User: The target is a bacterial cysteine-rich CPCC domain-containing protein, with this sequence: MKYKCLCCGNYTLPVEPEAAVAFICPVCYWENDVFISSENEPSDENRSLTLLQARENYKKYGACRVELVQYARKPTEDELTGPK

The binder is an antibody Fv, numbered sequentially along each chain, starting from: VH: QVQLVQSGAEVKKPGSSVKVSCKASGGSFSFVLISWVRQAPGQGLEYLGWIYSYNLVTKYNEKFKGRVTITADKSTSTAYMELSSLRSEDTAVYYCAREDRGGSGGGFEIQYWGQGTMVTVSS VL: DVVMTQSPLSLPVTLGQPASISCRSSQSFLHSDGNSRLYWFQQRPGQSPRRLIYKVSNRDSGVPDRFSGSGSGTDFTLKISRVEAEDVGVYYCMQRFRLLPTFGQGTKLEIK

Co-folded model of the target and the binder:
């Protein structure tokens, strides 16, 4: 069962976000941070980026941070549509 | 009932290393943090770092980064903490603690503690 | 780093009297529901720490109702309504808002 990445919304997490400690999304490269409490809180694991900032970066560059574009990729069909 | 049982007391010389074990029982070991906390004689609690049992990712207190290594063996439900380049100021009781998901509001929270392992560093 | 500052560090109390321990954080943390990931632990002489209070004000299982927690923002308080002999020990606050928690210095509660 796959779950949505909180940054890009693709089904890349192997477990629910609350249990996906330090998981790096293979699409947008956001490191899942279970210790932030809101989308406006800076994430220690993501160089103090907020989730809101990372989502805007994903829309613009295809990665949670511009310097990570070379590591990011397009989602697969299964990652776009989720488990059937 | 969750229990954390730690290895026995150790006496070490400066410059050596110590490895303390923490065996978990009485609950699932699948999605927990095992944290390490120390307490020097007469002093407060100092957090060292954690390991997540699911993926074995670790995070360390920057003060100890480079000297502390935390590992775990899922098959035995056991975590380990190794502290290298020991100094006299590393003399302390070393505790492991189990953190479970905190429910509403997310995150993890310490609920269960091991009995502690005294590590004495003396020349 | 989030610094947790407790006061007092030493707290002599007469049996049956109330006790109050303050914990202040160097940063303000607020959940959308107003609750903070702020915890209290008790360490009796010669024992491991035991969790008393989770998320500011919730008593853990088996904790007597004479213990209560309160606070918000940067200021948090643990109260004991009537101190008993078994309450002797050191009390720690801890924050869990960040990747790594930090503890207050501890408050040693003693019977006069």
């Amino acid at each position: 069962m796959k779950y949505k990445c909180l940054c890009c919304g693709n089904y890349t997490l192997p477990v629910e976000p609350e249990a996906a400690v330090a998981f790096i999304c293979p699409v947008c490269y956001w490191e899942n941070d279970v210790f932030i409490s809101s989308e406006n809180e800076p994430s220690d694991e993501n160089r103090s980026l907020t989730l809101l900032q990372a989502r805007e970066n994903y829309k613009k560059y295809g990665a949670c941070r511009v310097e990570l574009v070379q590591y990011a990729r397009k989602p697969t069909e299964d990652e776009l549509t989720g488990p059937k | 009932q969750v229990q954390l049982v730690q290895s026995g007391a150790e006496v070490k010389k400066p410059g050596s290393s110590v490895k303390v074990s923490c065996k978990a029982s009485g609950g699932s070991f699948s999605f927990v943090l095992i944290s390490w906390v120390r307490q020097a004689p007469g002093q407060g609690l100092e957090y060292l770092g954690w390991i997540y049992s699911y993926n074995l990712v670790t995070k360390y207190n920057e003060k100890f980064k480079g000297r502390v290594t935390i590992t775990a063996d899922k098959s035995t439900s056991t975590a380990y903490m190794e502290l290298s380049s020991l100094r006299s100021e590393d003399t302390a009781v070393y505790y492991c603690a189990r953190e479970d998901r905190g429910g509403s509001g997310g995150g993890f929270e310490i609920q269960y503690w091991g009995q502690g392992t005294m590590v004495t560093v003396s020349s | 780093d989030v610094v947790m500052t407790q006061s007092p560090l030493s707290l002599p109390v007469t049996l049956g009297q109330p006790a109050s321990i303050s914990c202040r954080s160097s940063q303000s943390f607020l959940h959308s529901d107003g609750n903070s990931r702020l915890y209290w632990f008790q360490q009796r002489p010669g024992q491991s720490p035991r969790r008393l209070i989770y998320k500011v004000s919730n008593r853990d299982s088996g904790v007597p109702d004479r213990f209560s927690g309160s606070g918000s923002g940067t200021d948090f308080t643990l109260k004991i309504s009537r101190v008993e002999a078994e309450d002797v020990g050191v009390y720690y606050c801890m924050q869990r808002f960040r990747l790594l928690p930090t503890f207050g210095q501890g408050t040693k509660l003693e019977i006069k």

Where does it sit?

Advisor: On a patch of loops and strands where the target's hydrophobic V15, V21, F23, V34 and F35 lie among the acidic E16, E31, E41 and E45. All structures and changes in binding here are predictions, not measurements.

User: How does the first round go, with heavy Y52L, heavy N55I and light L99F?

Advisor: Heavy Y52 touches target A19 and V21 and hydrogen-bonds to the A19 backbone, heavy N55 bonds to the V21 backbone, and light L99 meets F35 and E45. The calculation strongly disfavors the trio. No reliable pose emerges, though losing both hydrogen-bonding side chains may contribute. The start remains the reference, our best design so far.

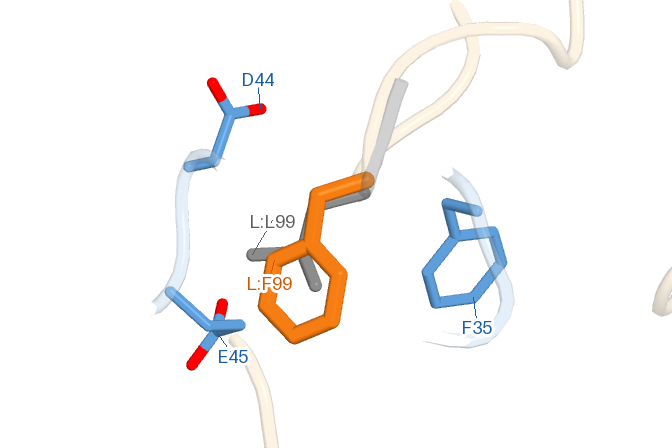
Light L99F is overlaid on the reference pose near target F35, D44 and E45, with the old side chain gray, the new orange and target residues blue. In every panel, a dashed line is a polar contact in that particular model; some don't hold up in repeat predictions, and the text doesn't count them.

User: And heavy Y54V and F108W with light R96F?

Advisor: Heavy Y54 contacts target V15, heavy F108 contacts V21 and V34, and light R96 lies against F35. Predicted binding is greatly diminished. Larger rings might crowd the interface, but there is no dependable structure to check.

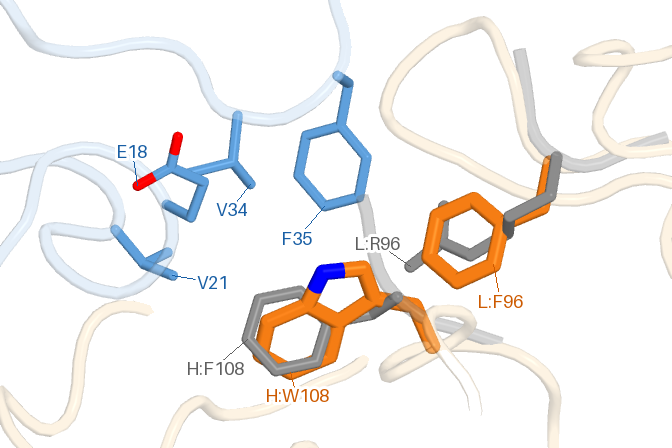
Heavy F108W and light R96F are overlaid on the reference pose near target V21, V34 and F35.

User: What about heavy Y54F and G107A with light R98M?

Advisor: Heavy Y54 touches target V15, heavy G107 shares a backbone hydrogen bond with V34, and light R98 grazes F35, E41 and D44. This set is strongly disfavored. Its placement is uncertain, and no single mutation can be blamed.

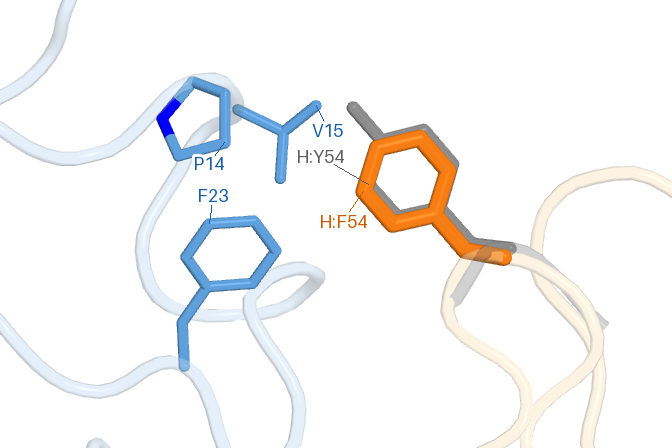
Heavy Y54F is overlaid on the reference pose near target P14, V15 and F23.

User: Heavy Y52R and R101K with light R98T?

Advisor: Heavy Y52 holds target A19 and V21, heavy R101 forms a salt bridge with E16, and light R98 is peripheral. The mutations are predicted to diminish binding sharply. No trustworthy pose results, although the missing tyrosine is a plausible cause.

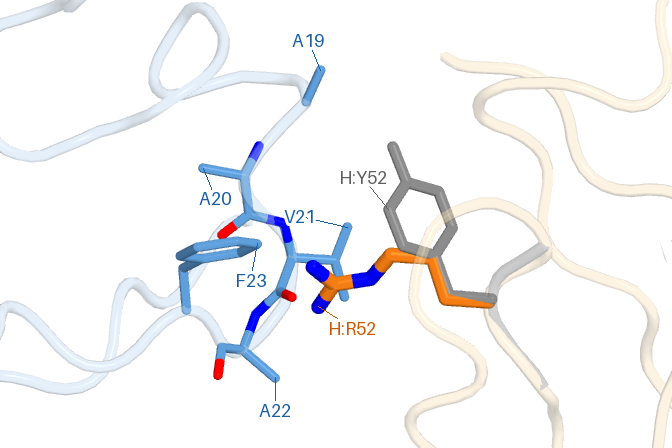
Heavy Y52R is overlaid on the reference pose beside target A19 through F23.

User: Light F97R alone?

Advisor: The phenylalanine only brushes target F35 and E41. Arginine is predicted to boost binding greatly, and this variant becomes the reference. Light R97 forms a salt bridge with target E41 and hydrogen-bonds to S37 and the F35 backbone. Light S32 also gains target S37, while heavy W50 and light R37 lose interactions with F35. A long, positively charged hydrogen-bond donor apparently suits this polar spot.

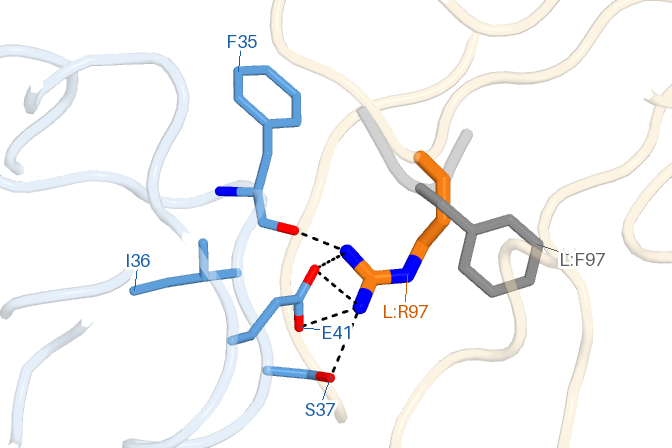
Light F97R is shown with target F35, S37 and E41.

User: Heavy Y54L and G106S with light L99S?

Advisor: Heavy Y54 touches target V15, heavy G106 skims V34, and light L99 contacts F35 and E45 while its backbone bonds to D44. Predicted binding is essentially unchanged, so the reference stays. Heavy L54 keeps target V15, heavy S106 makes no lasting contact, and light S99 keeps F35 and hydrogen-bonds to E45. Gains and losses elsewhere may cancel.

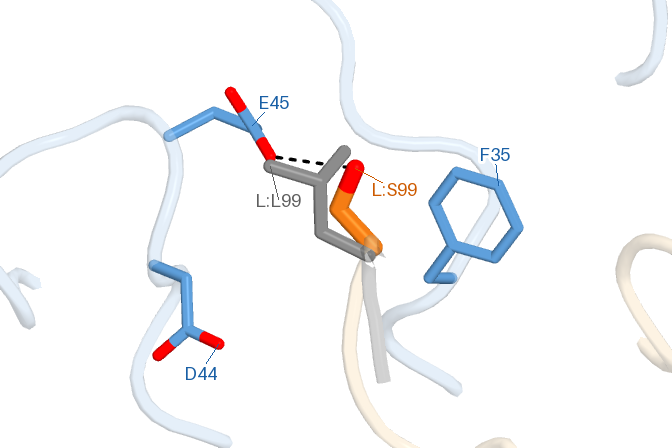
Light L99S is shown with target F35, D44 and E45.

User: Heavy F108L with light R97K and L99I?

Advisor: Heavy F108 spans target V21, V34 and F35, light R97 links F35, S37 and E41, and light L99 meets F35, D44 and E45. The calculation disfavors this round. The leucine loses both target valines, the lysine loses S37, and the isoleucine loses D44. Similar side chains seem to do only part of each job.

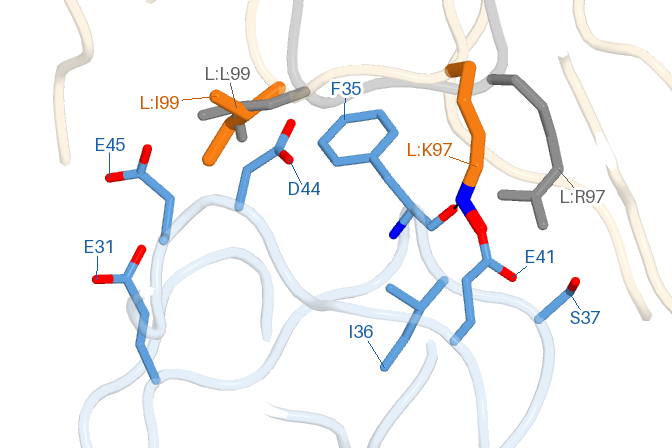
Light R97K and L99I are shown with target F35, S37, E41, D44 and E45.

User: Heavy K59N and R101L with light R97M?

Advisor: All three form salt bridges: heavy K59 with target E31 and E45, heavy R101 with E16, and light R97 with E41. Binding is predicted to diminish. The asparagine loses steady contact, the leucine retains target E18, and the methionine merely grazes F35 and E41. Losing charge pairing on an acidic surface is the likely cost.

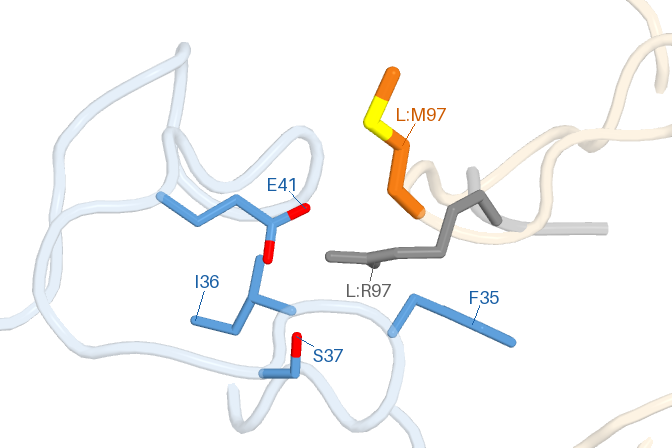
Light R97M is shown with target F35, S37 and E41.

User: What does heavy Y52P do?

Advisor: It removes the ring lying against target A19 and V21, along with the bond to A19. This is strongly disfavored, with no credible pose. Proline cannot donate that hydrogen bond and may distort the loop.

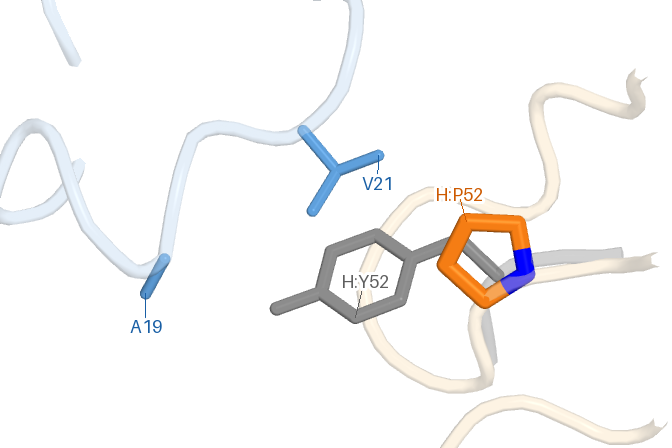
Heavy Y52P is overlaid on the reference pose near target A19 and V21.

User: And heavy N55F?

Advisor: The asparagine hydrogen-bonds to the backbone of target V21. Phenylalanine is favored by the calculation and joins the reference. Its ring nestles against target P14, A20, V21 and F23, and covering that nonpolar patch probably outweighs the lost bond.

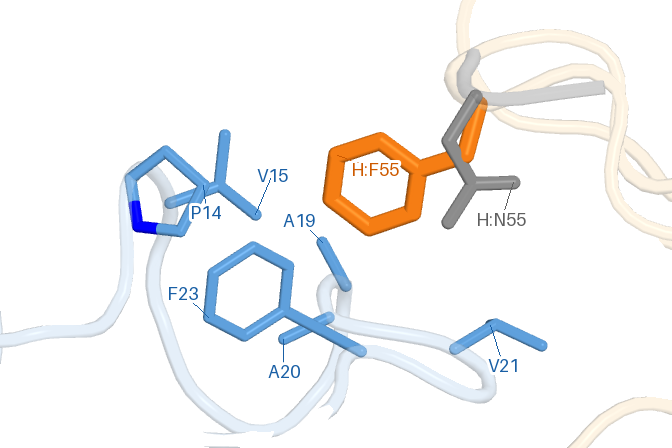
Heavy N55F is shown with target P14, A20, V21 and F23.

User: Heavy R101Y and F108L with light L99S?

Advisor: Heavy R101 pairs with target E16 and touches E18, heavy F108 meets V21 and V34, and light L99 meets F35 and E45. The combination is disfavored. The antibody adopts another pose, with the tyrosine against target P14, V15, A20 and F23 and bonded to the V21 and F23 backbones, the leucine on V21, and the serine on A22. These contacts apparently do not compensate for the original arrangement.

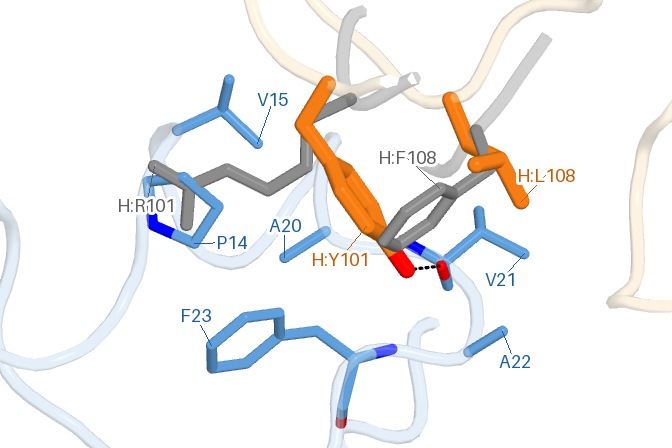
Heavy R101Y and F108L are shown near target P14, V15, V21 and F23, with the old binder overlaid on the new pose.

User: Heavy W50M and F55V with light R37V?

Advisor: Heavy W50 contacts target V21 and F35, heavy F55 covers the patch around P14 and F23, and light R37 brushes F35 and S37. Predicted binding diminishes steeply. The smaller replacements make faint contact at most, and heavy G107 loses its bond to target V34. They probably leave the interface underfilled.

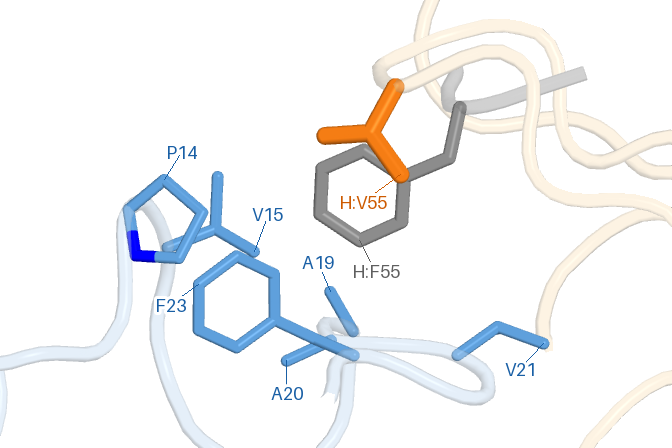
Heavy F55V is shown with target P14, A20, V21 and F23.

User: Heavy W50F and Q111E with light H31Y?

Advisor: Heavy W50 touches target V21 and F35, heavy Q111 has no stable contact, and light H31 rests on S37. Together the mutations are predicted to boost binding, and all enter the reference. Heavy F50 keeps target V21, heavy E111 remains uninvolved, and light Y31 lies against E41 and P42. The tyrosine's reach may help, but its contribution is not isolated.

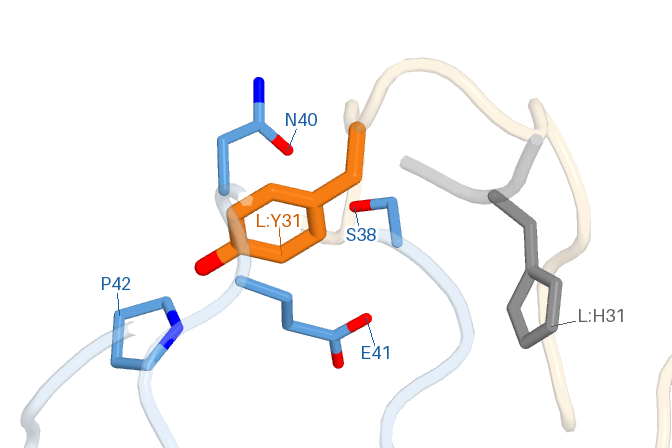
Light H31Y is shown near target E41 and P42, with the old binder overlaid on the new pose.

User: How about light R96G?

Advisor: That arginine lies against target F35. Glycine is strongly disfavored. The contact disappears, heavy R101 loses target E16 and E18, and heavy G107 loses its V34 bond, suggesting that light R96 also supports the heavy CDR3 loop.

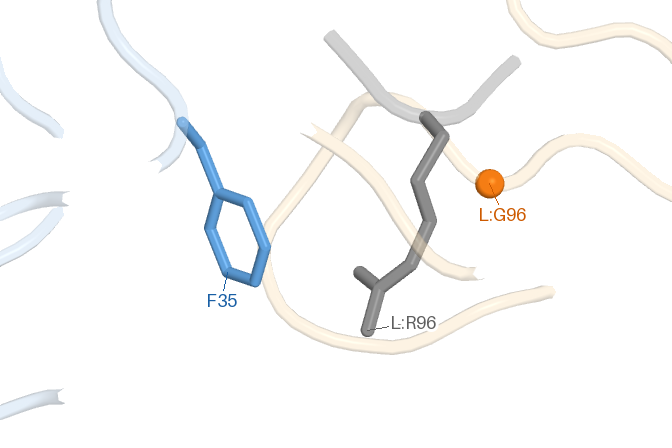
Light R96G is shown with target F35.

User: Light R37K?

Advisor: In this reference, light R37 touches target F35 and hydrogen-bonds to its backbone. The calculation finds little difference, so arginine stays. Lysine makes no steady contact and heavy F31 loses target V15 and A19, but a new salt bridge from light R98 to target E41 may compensate.

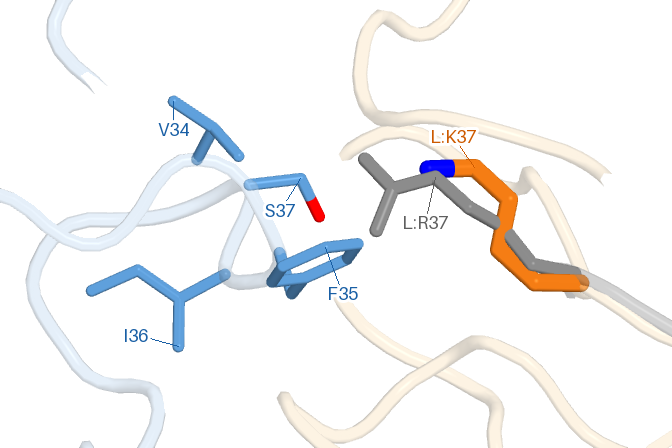
Light R37K is shown with target V34 through S37.

User: Heavy V57Y?

Advisor: The valine sits against target A22. Tyrosine is predicted to diminish binding greatly. It still reaches A22, but heavy F50 loses target V21 and heavy K59 loses its bridge to E31, so the added bulk probably displaces its neighbors.

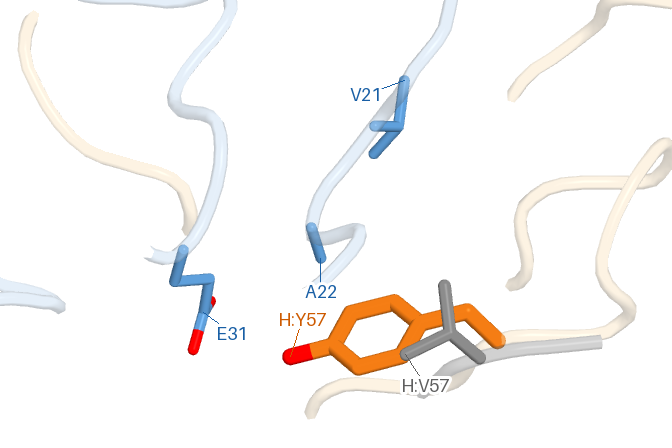
Heavy V57Y is shown with target V21, A22 and E31.

User: Heavy Y52M?

Advisor: The tyrosine still touches target V21 and bonds to A19. The calculation strongly disfavors methionine, which keeps only V21. Heavy F31, F55 and F108 also lose contacts, though F55 gains target V15. Hydrophobicity alone seems unable to replace the ring and hydroxyl.

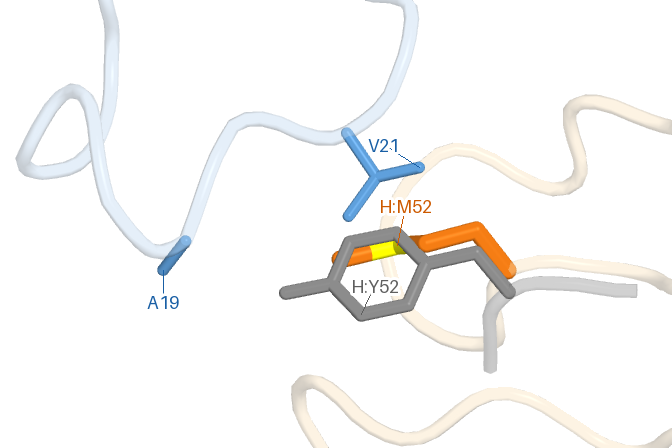
Heavy Y52M is shown with target A19 and V21.

User: Which design ranks highest overall?

Advisor: The one carrying heavy W50F, N55F and Q111E with light H31Y and F97R. It is strongly favored over the start, and its interface is confidently modelled. Its sequence is: VH: QVQLVQSGAEVKKPGSSVKVSCKASGGSFSFVLISWVRQAPGQGLEYLGFIYSYFLVTKYNEKFKGRVTITADKSTSTAYMELSSLRSEDTAVYYCAREDRGGSGGGFEIEYWGQGTMVTVSS VL: DVVMTQSPLSLPVTLGQPASISCRSSQSFLYSDGNSRLYWFQQRPGQSPRRLIYKVSNRDSGVPDRFSGSGSGTDFTLKISRVEAEDVGVYYCMQRRRLLPTFGQGTKLEIK

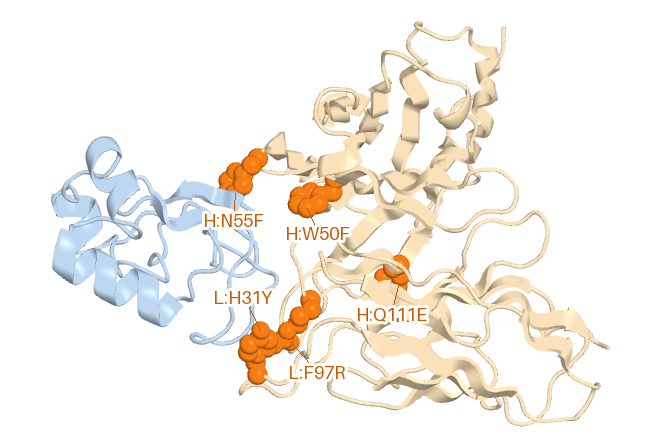
The final complex shows the target in pale blue, the binder in pale orange and side chains differing from the start as orange spheres.

User: What does this target want from a binder?

Advisor: The predictions favor aromatic rings around target V21: tyrosine at heavy 52, which also bonds to the A19 backbone, and phenylalanine at heavy 55. Phenylalanines at heavy 50 and 108 and tyrosine at light 31 also fit, though that evidence comes from combined mutations.

They favor arginine at light 97 for target S37 and E41, and at light 96 against F35. Heavy K59 and R101 appear useful opposite the target's glutamates, as does the backbone bond from heavy G107 to target V34.

Heavy 54, light 37 and light 99 tolerate some changes. The predictions argue against replacing heavy Y52, putting a bulky ring at heavy 57, removing the light R96 side chain, or stripping away several aromatic rings or salt bridges together.